# Shaping an antibody interface against a CVNH domain

A lysine in a loop of the target, a CVNH domain-containing protein from Hypocreales, meets both chains of the antibody Fv studied here. All structures and outcomes below are computed predictions, not laboratory measurements.

Target sequence: MKYSAIILSAGLVATAAAKDVSVCKGTGFTECIPITSAWTCDNLESKDGRPFVSGKVTSWGSCDIFSKSGCTGISNTVDTDGWSKFPFDVLSIRC

Starting binder: VH: QVQLQESGPGLVKPSETLSLTCTVSGSSLSKYPWHWVRQPPGKGLEGLGVIVSETHAYYNSALMSRVTISKDNSKSQVSLKMSSLTAADTAVYYCARRGRSPGLDVWGQGTTVTVSS VL: DIQMTQSPSSLSASLGDRVTISCSASQGISNDLNWYQQKPDGTVKLLIYYASKLQSGVPSRFSGSGSGTDYTLTISSLQPEDIATYYCQQDYTYPFTFGGGTKLEIK

In silico complex, binder last:
Amino acid sequence: MKYSAIILSAGLVATAAAKDVSVCKGTGFTECIPITSAWTCDNLESKDGRPFVSGKVTSWGSCDIFSKSGCTGISNTVDTDGWSKFPFDVLSIRC
Amino acid sequence: QVQLQESGPGLVKPSETLSLTCTVSGSSLSKYPWHWVRQPPGKGLEGLGVIVSETHAYYNSALMSRVTISKDNSKSQVSLKMSSLTAADTAVYYCARRGRSPGLDVWGQGTTVTVSS
Amino acid sequence: DIQMTQSPSSLSASLGDRVTISCSASQGISNDLNWYQQKPDGTVKLLIYYASKLQSGVPSRFSGSGSGTDYTLTISSLQPEDIATYYCQQDYTYPFTFGGGTKLEIK
Repeated sequence: MKYSAIILSAGLVATAAAKDVSVCKGTGFTECIPITSAWTCDNLESKDGRPFVSGKVTSWGSCDIFSKSGCTGISNTVDTDGWSKFPFDVLSIRC
Repeated sequence: QVQLQESGPGLVKPSETLSLTCTVSGSSLSKYPWHWVRQPPGKGLEGLGVIVSETHAYYNSALMSRVTISKDNSKSQVSLKMSSLTAADTAVYYCARRGRSPGLDVWGQGTTVTVSS
Repeated sequence: DIQMTQSPSSLSASLGDRVTISCSASQGISNDLNWYQQKPDGTVKLLIYYASKLQSGVPSRFSGSGSGTDYTLTISSLQPEDIATYYCQQDYTYPFTFGGGTKLEIK
């Protein structure tokens, strides 16, 4: 008696769509950097140590924003309307 | 047209717990922070706290041991609970929305709470 | 916590006067300063946010200025409907705190 598991990988796999987000060190969307993020957590790096205080999704839909690295701490959402000022400083994001 | 309406008991006895409800129409609860602010008779505005996420709020430092702010998205309601009431807690209580920009851009009309024996 | 000190606590002015109200923070607040108007019936509205940004629907006779610890609300030409108490508020760090208020009356 013999059995074999044949794994047939066929068909189209929809690519997960990454989203584009602008995160900014100034209130009112000033001093911004672009972030491309998908379903995995992205820590936001600030070279000069200043926090990200505003931001918006520049592509489509919404992302989760977090007060601590590793998508931990306090959370909220950001969408295409954005936050001219975040409700807390943002250290990580997950789209 | 965003509208906020505070409701609650009006008169409460000392040592009891105040429960106030802010009913919101014309706005999503989940997309904004929500504040409670009070004003004792003849005095200025005093912030009580703000709920900034589904589970997290920041509170006035002097009051944080006895104040809780929560929200119920399905009922479009933001709630304030304050324990161990004294006469000093007599005030008009306001709820307010924090916009996507700085500032409290929508206010309720306020509800008067009197703490008396 | 950041203490906010308003001056004067009350003032009386004539229609058409230029009115100035001051607000001082116990530390620098990086323009995170809002102004509110409370009418005699108790209704409150936002006038100015981020020190100098005029809220939508607010008359252009209202303006805000300042930086660091010192901020000012100006009414360029006082109108009858401006009878109110005015409050500043810092939103630099939690907990957000208000000034003591300035009651404005018209002579």

Binder residues carry the label VH or VL and are numbered sequentially along each chain. At the start, that lysine, target K85, forms salt bridges with VL D32 and D91. VH CDR3 follows the target loop from D79 to F86, while VH Y58 and H56 rest against target I74. Each round edits the best design so far and is compared with it.

## The VL edge and the target's central loop

Round 1. Is a variant with VL S30G and Y92S likely to gain or lose affinity?

Result: It is predicted to gain affinity. VL position 30 has no lasting target contact before or after, and VL position 92 only grazes target K85 as either tyrosine or serine. The contacts do not explain the gain. Both edits carry forward.

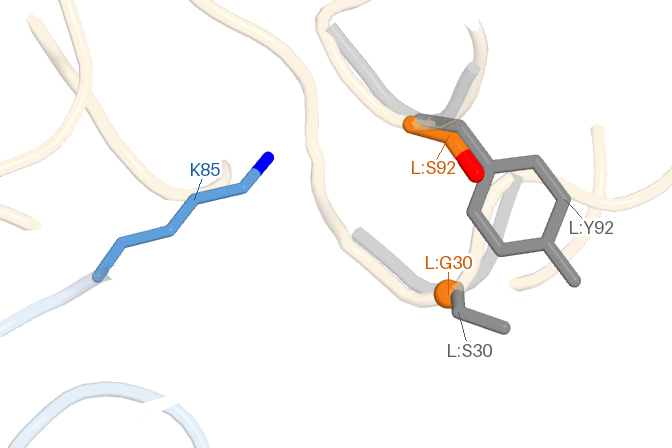
VL Y92S and S30G are shown with target K85, with old side chains gray, new ones orange and target residues blue. Each close-up shows one of several predicted models, with close polar atoms joined by dashes; only those that persist from model to model count as bonds in the text.

Round 2. With VH P33V and R98F, would the complex be more or less stable?

Result: Much less stable in the prediction, so the edits are dropped. VH P33 lies against target W83, and VH R98 hydrogen-bonds to the backbone of target K85 and F86. The variant cannot be placed reliably. Phenylalanine's side chain cannot donate those bonds, which may contribute.

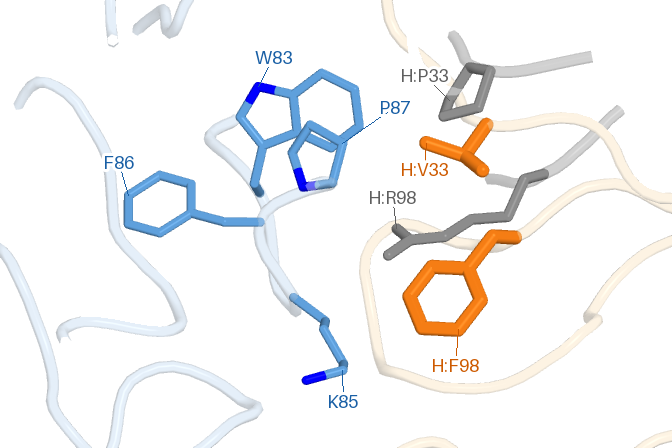
VH R98F and P33V are shown with target W83, K85, F86 and P87.

Round 3. Do VH R100W and P102E help or hurt binding?

Result: They badly hurt predicted binding and are discarded. VH R100 forms a salt bridge with target D79, rests on W83 and hydrogen-bonds to the backbone of G82, S84 and K85. VH P102 fits against target T27 and K85. No dependable pose remains, plausibly in part because tryptophan lacks arginine's positive charge.

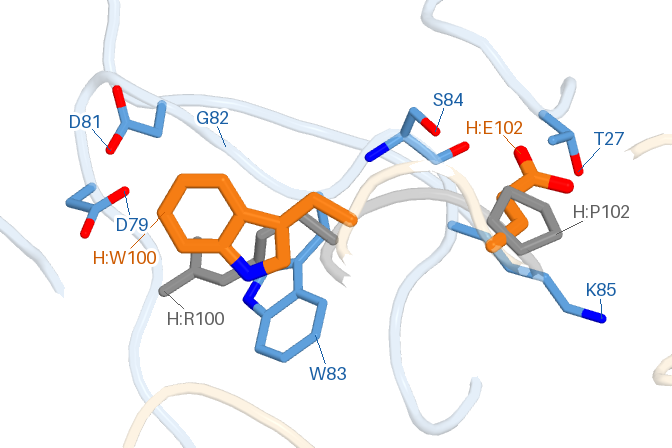
VH R100W and P102E are laid onto the earlier pose, with target T27, D79, W83 and K85.

## VH CDR2 and the contact at target T27

Round 4. VH V52S and P102T with VL Y50M and S92V: keep or toss?

Result: Toss; predicted binding worsens sharply. VH V52 makes a backbone hydrogen bond to target N76 and touches P87, while VH P102 and VL Y50 cover target T27. VL S92 is peripheral. Disturbing several nonpolar surfaces together may be why the variant has no clear placement.

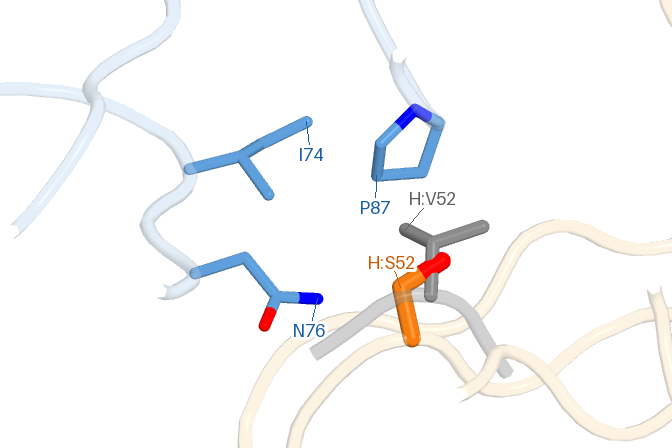
VH V52S is laid onto the earlier pose, with target I74, N76 and P87.

Round 5. True or false: VH S53Y with VL Y50L strengthens binding?

Result: False; modelled binding is far weaker, and neither edit stays. VH S53 skims target I74, S75 and N76, and VL Y50 leans on target T27. The new pose is uncertain. Tyrosine may crowd the target where serine fits, or leucine may replace the VL ring poorly.

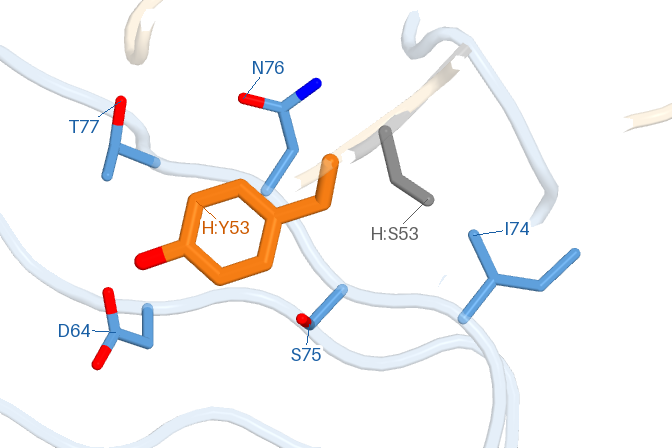
VH S53Y is shown with target D64, I74, S75, N76 and T77.

Round 6. Might VL Y50I and S92D make this a weaker binder?

Result: Yes, a much weaker one by prediction, so both are dropped. VL I50 still contacts target T27, VL D32 gains a hydrogen bond to it, and VL D92 only brushes target K85. However, VL D91 loses its salt bridge with that lysine. The added neighboring acid may disturb this pairing.

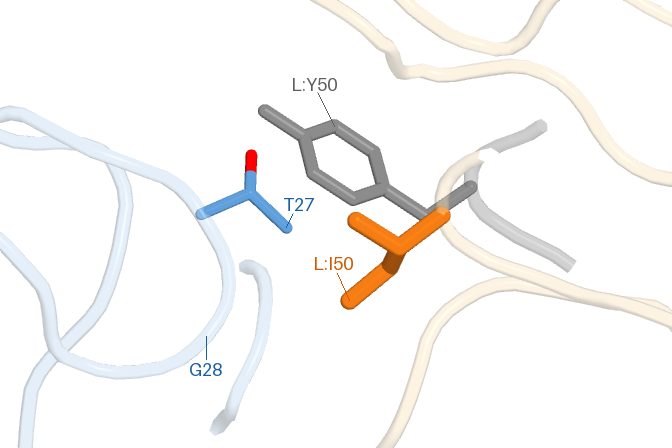
VL Y50I is shown with target T27 and G28.

## The arginines of VH CDR3

Round 7. Is affinity likely to rise or fall with VH R100M and VL S92K?

Result: It is expected to fall steeply, and the variant, which has no settled pose, is set aside. Methionine keeps much of VH R100's length but cannot form its salt bridge with target D79. VL K92 also puts positive charge near target K85, so either edit could be responsible.

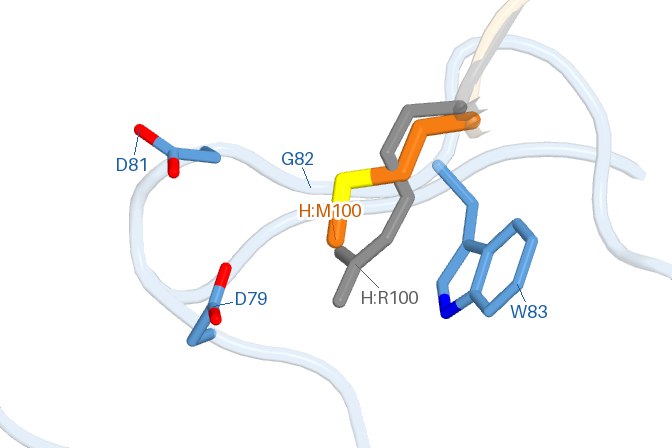
VH R100M is shown with target D79, D81, G82 and W83.

Round 8. Would VH R98Q and S101I make the complex more or less stable?

Result: Far less stable as modelled, so neither is kept. VH R98 bonds to the target backbone and VH S101 to target S84, whereas the variant finds no reliable fit. Glutamine may be too short to stand in for arginine, and isoleucine has no hydroxyl.

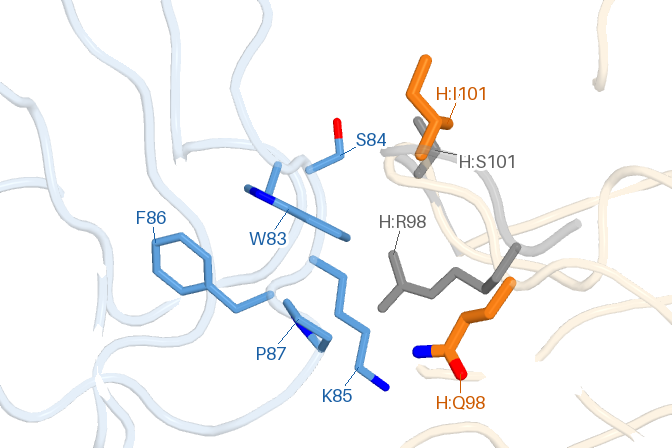
VH R98Q and S101I are shown with target W83 through P87.

Round 9. Is binding helped or hurt by VH R100Q and P102S?

Result: Predicted binding is severely hurt, and both are rejected. The pose becomes uncertain. Glutamine lacks the charge VH R100 offers target D79, and serine lacks the ring VH P102 sets against target T27 and K85. Polarity alone seems insufficient for this pair.

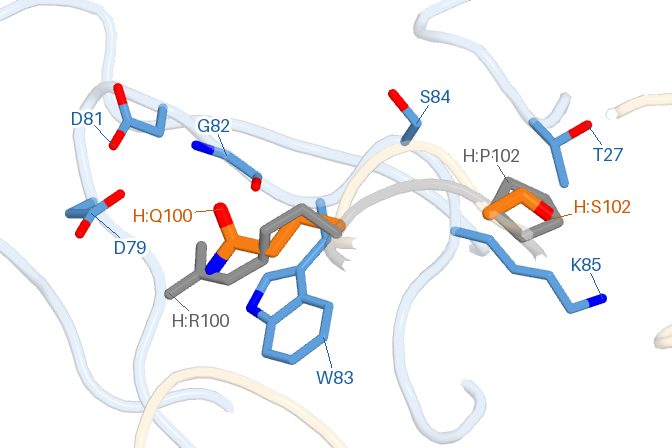
VH R100Q and P102S are shown with target T27, D79, W83 and K85.

## Around target W83, P87 and I74

Round 10. VH P33L with VL S92Y: keep or toss?

Result: Keep; predicted binding improves greatly. VH L33 retains proline's contact with target W83 and also reaches P87. The restored VL Y92 still only grazes target K85. VH R100 gains a backbone hydrogen bond to target S84, while VH R98 loses its packing on target K85 and its bond to F86. Leucine plausibly fills nonpolar space between the target's rings, though its effect is not isolated.

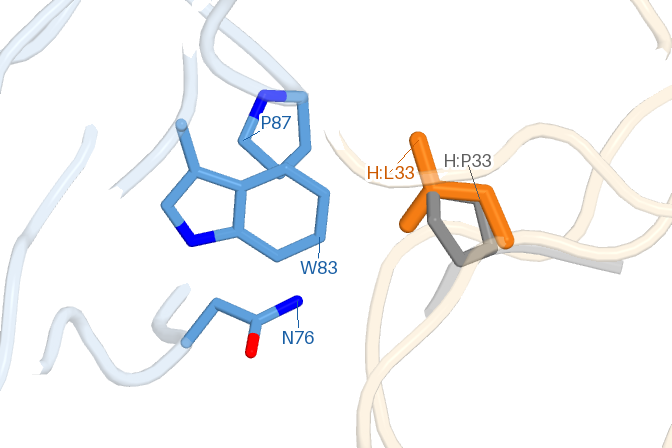
VH P33L is shown with target N76, W83 and P87.

Round 11. True or false: VH H56M and P102W tighten binding?

Result: False; computed binding weakens greatly, and the pair is dropped. VH H56 rests on target I74, and VH P102 on target T27 and K85. The variant has no trustworthy placement, perhaps because tryptophan is too bulky for proline's space.

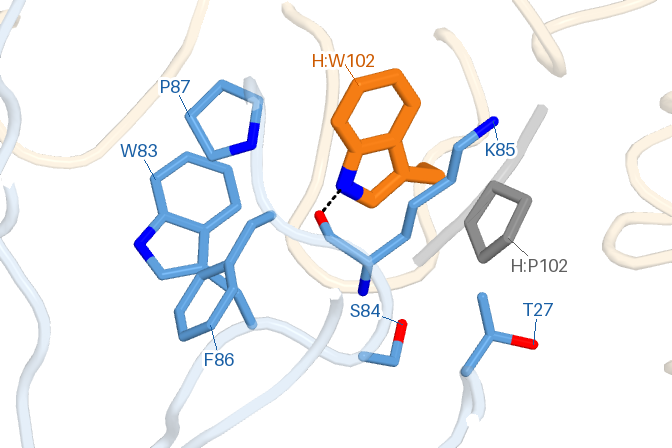
VH P102W is shown with target T27 and W83 through P87.

Round 12. Do VH S53Q and VL D32S, Y50N and Y94G make a weaker binder?

Result: Yes, far weaker in the prediction, and none is retained. VH S53 hardly meets the target, but the VL edits remove an acid paired with target K85, a ring against T27 and a hydrogen-bond donor to the P87 backbone. Together these losses could explain the unresolved pose.

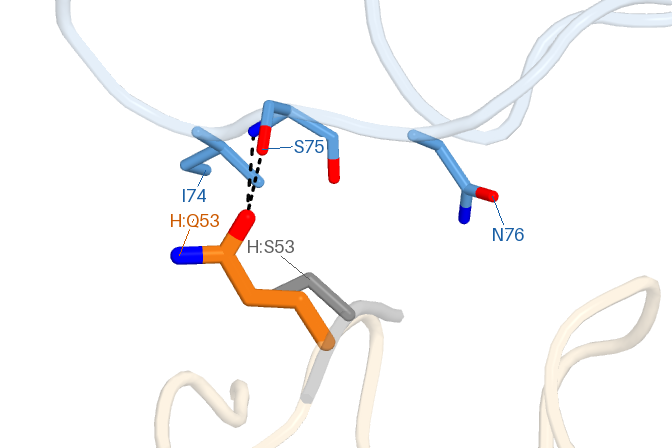
VH S53Q is shown with target I74, S75 and N76.

Round 13. Should VH H56I with S101Y gain or lose affinity?

Result: A large loss is predicted, so both are discarded. VH I56 still lies against target I74. VH Y101 trades serine's hydrogen bond with target S84 for packing, and VH R100 loses a backbone bond to S84. These changes need not be the cause, since aromatic bulk or a poorer fit at target I74 could also matter.

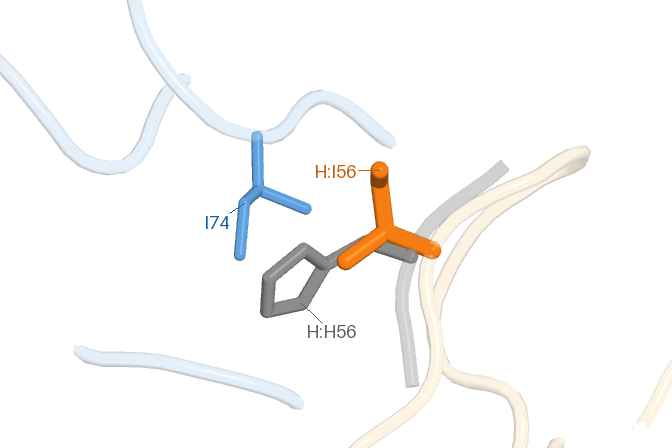
VH H56I is shown with target I74.

Round 14. With VH L33F, V52G, R98Y and S101Q, is the complex more or less stable?

Result: Much less stable by prediction, and the set is rejected. The original residues contact target W83 and P87, N76, K85 and S84, respectively, while the variant cannot be positioned with confidence. The new rings may crowd the target loop, and glycine may loosen VH CDR2.

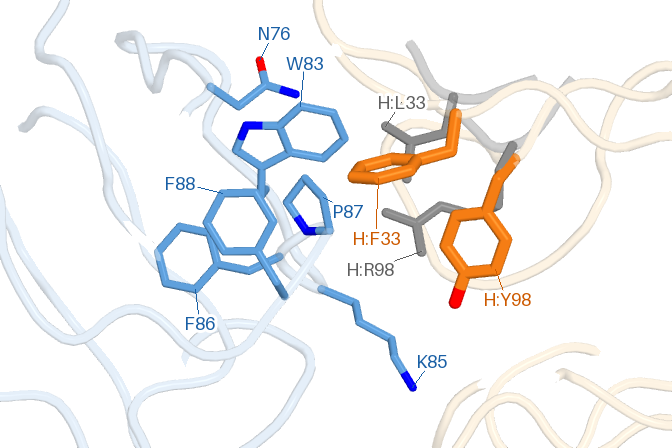
VH L33F and R98Y are laid onto the earlier pose, with target W83, K85, F86 and P87.

Round 15. Do VH V52A and VL Y50M help or hurt?

Result: They greatly hurt modelled binding and are dropped. VH A52 keeps the backbone bond to target N76, and VL M50 touches target G28 as well as T27. Elsewhere, VH R100 loses its bond to the target G82 backbone. The smaller side chains may subtly shift how the binder sits.

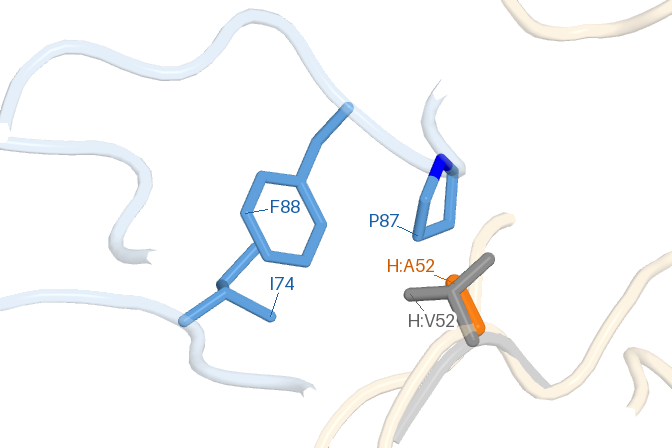
VH V52A is shown with target I74, P87 and F88.

## The VH loops and the strand at target S75 to T77

Round 16. VH K31R, R98V and S101G with VL Y94N: keep or toss?

Result: Toss; expected binding is far worse, with no convincing pose. VH K31, initially paired with target D79, now only brushes W83 in the best design so far. The other edits replace hydrogen-bond partners of target K85, S84 and P87, probably a greater disruption than exchanging lysine for arginine.

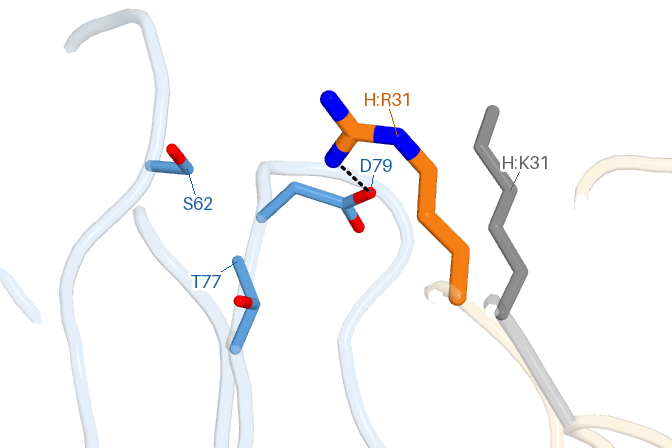
VH K31R is shown with target S62, T77 and D79.

Round 17. True or false: VH S30D, K31F, G99P and S101E strengthen binding?

Result: True; predicted binding improves, and all carry forward. VH F31 spreads across target T77, D79 and W83, where lysine made little contact. VH D30 loses serine's faint touch on target N76, and VH P99, like glycine, only skims target W83. VH R100 gains packing on target D81.

The new ring and a stiffer CDR3 are plausible contributors, but neither is tested alone. VH E101 packs against target S84 instead of bonding to it, and VH R100 loses a backbone bond there. Round 13 shares those losses, so these bonds appear dispensable.

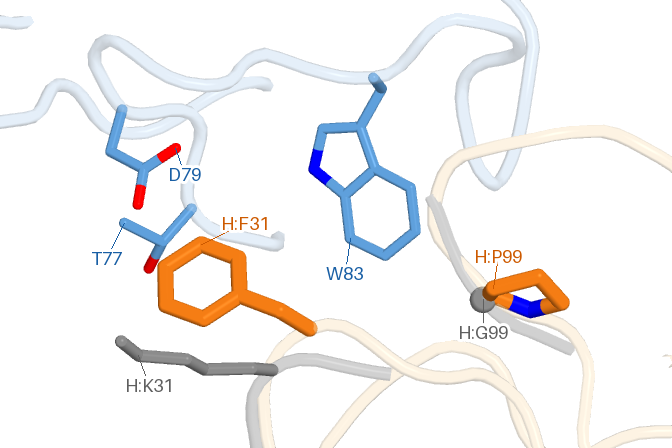
VH K31F and G99P are shown with target T77, D79 and W83.

Round 18. Might VH S53V and P102A weaken the binder?

Result: Yes, predicted binding is much weaker, and neither stays. No reliable pose emerges. Valine adds a branched, nonpolar group where serine skirts target I74 to N76. Alanine removes the proline ring from target T27 and K85, possibly costing both packing and rigidity.

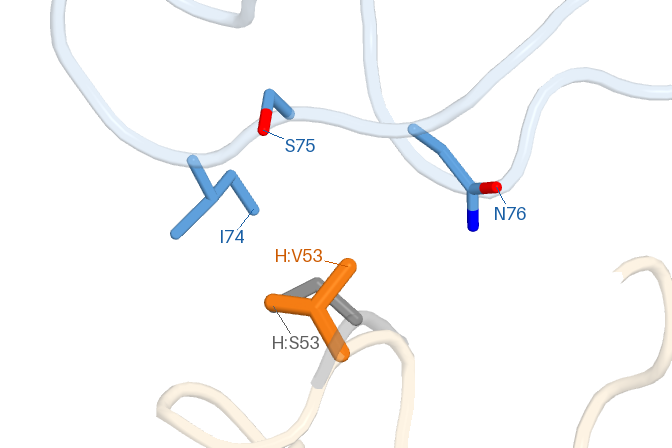
VH S53V is shown with target I74, S75 and N76.

## The whole interface

The best design overall comes from round 17 and is predicted to bind far better than the start, with a confidently modelled interface. It carries VH S30D, K31F, P33L, G99P and S101E, plus VL S30G.

Final binder: VH: QVQLQESGPGLVKPSETLSLTCTVSGSSLDFYLWHWVRQPPGKGLEGLGVIVSETHAYYNSALMSRVTISKDNSKSQVSLKMSSLTAADTAVYYCARRPREPGLDVWGQGTTVTVSS VL: DIQMTQSPSSLSASLGDRVTISCSASQGIGNDLNWYQQKPDGTVKLLIYYASKLQSGVPSRFSGSGSGTDYTLTISSLQPEDIATYYCQQDYTYPFTFGGGTKLEIK

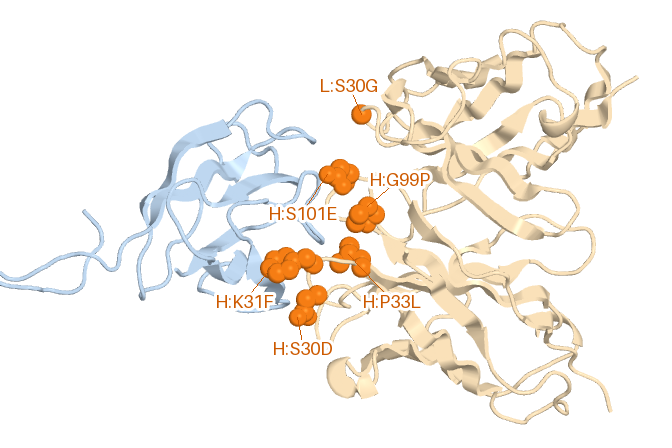
The final complex is shown with the target pale blue, the binder pale orange and side chains that differ from the start as orange spheres.

The predictions favor nonpolar packing around target W83, supplied by an aromatic ring at VH 31 and leucine at VH 33. They favor arginine at VH 100 for target D79 and the adjoining loop, arginine at VH 98 for the target K85 backbone, and aspartates at VL 32 and 91 around that lysine. At the margins, the preferred design keeps VH P102 and VL Y50 against target T27, VH H56 and Y58 against target I74, VH V52 beside target N76, and VL Y94 bonded to target P87.

The predictions disfavor variants that replace either of those arginines, VH P102 or VL Y50, shrink VH V52, or enlarge VH S53. Because every round combines edits, these preferences are inferred for individual positions. Overall, they favor adding packing from VH CDR1 while preserving the charged grip on the target loop.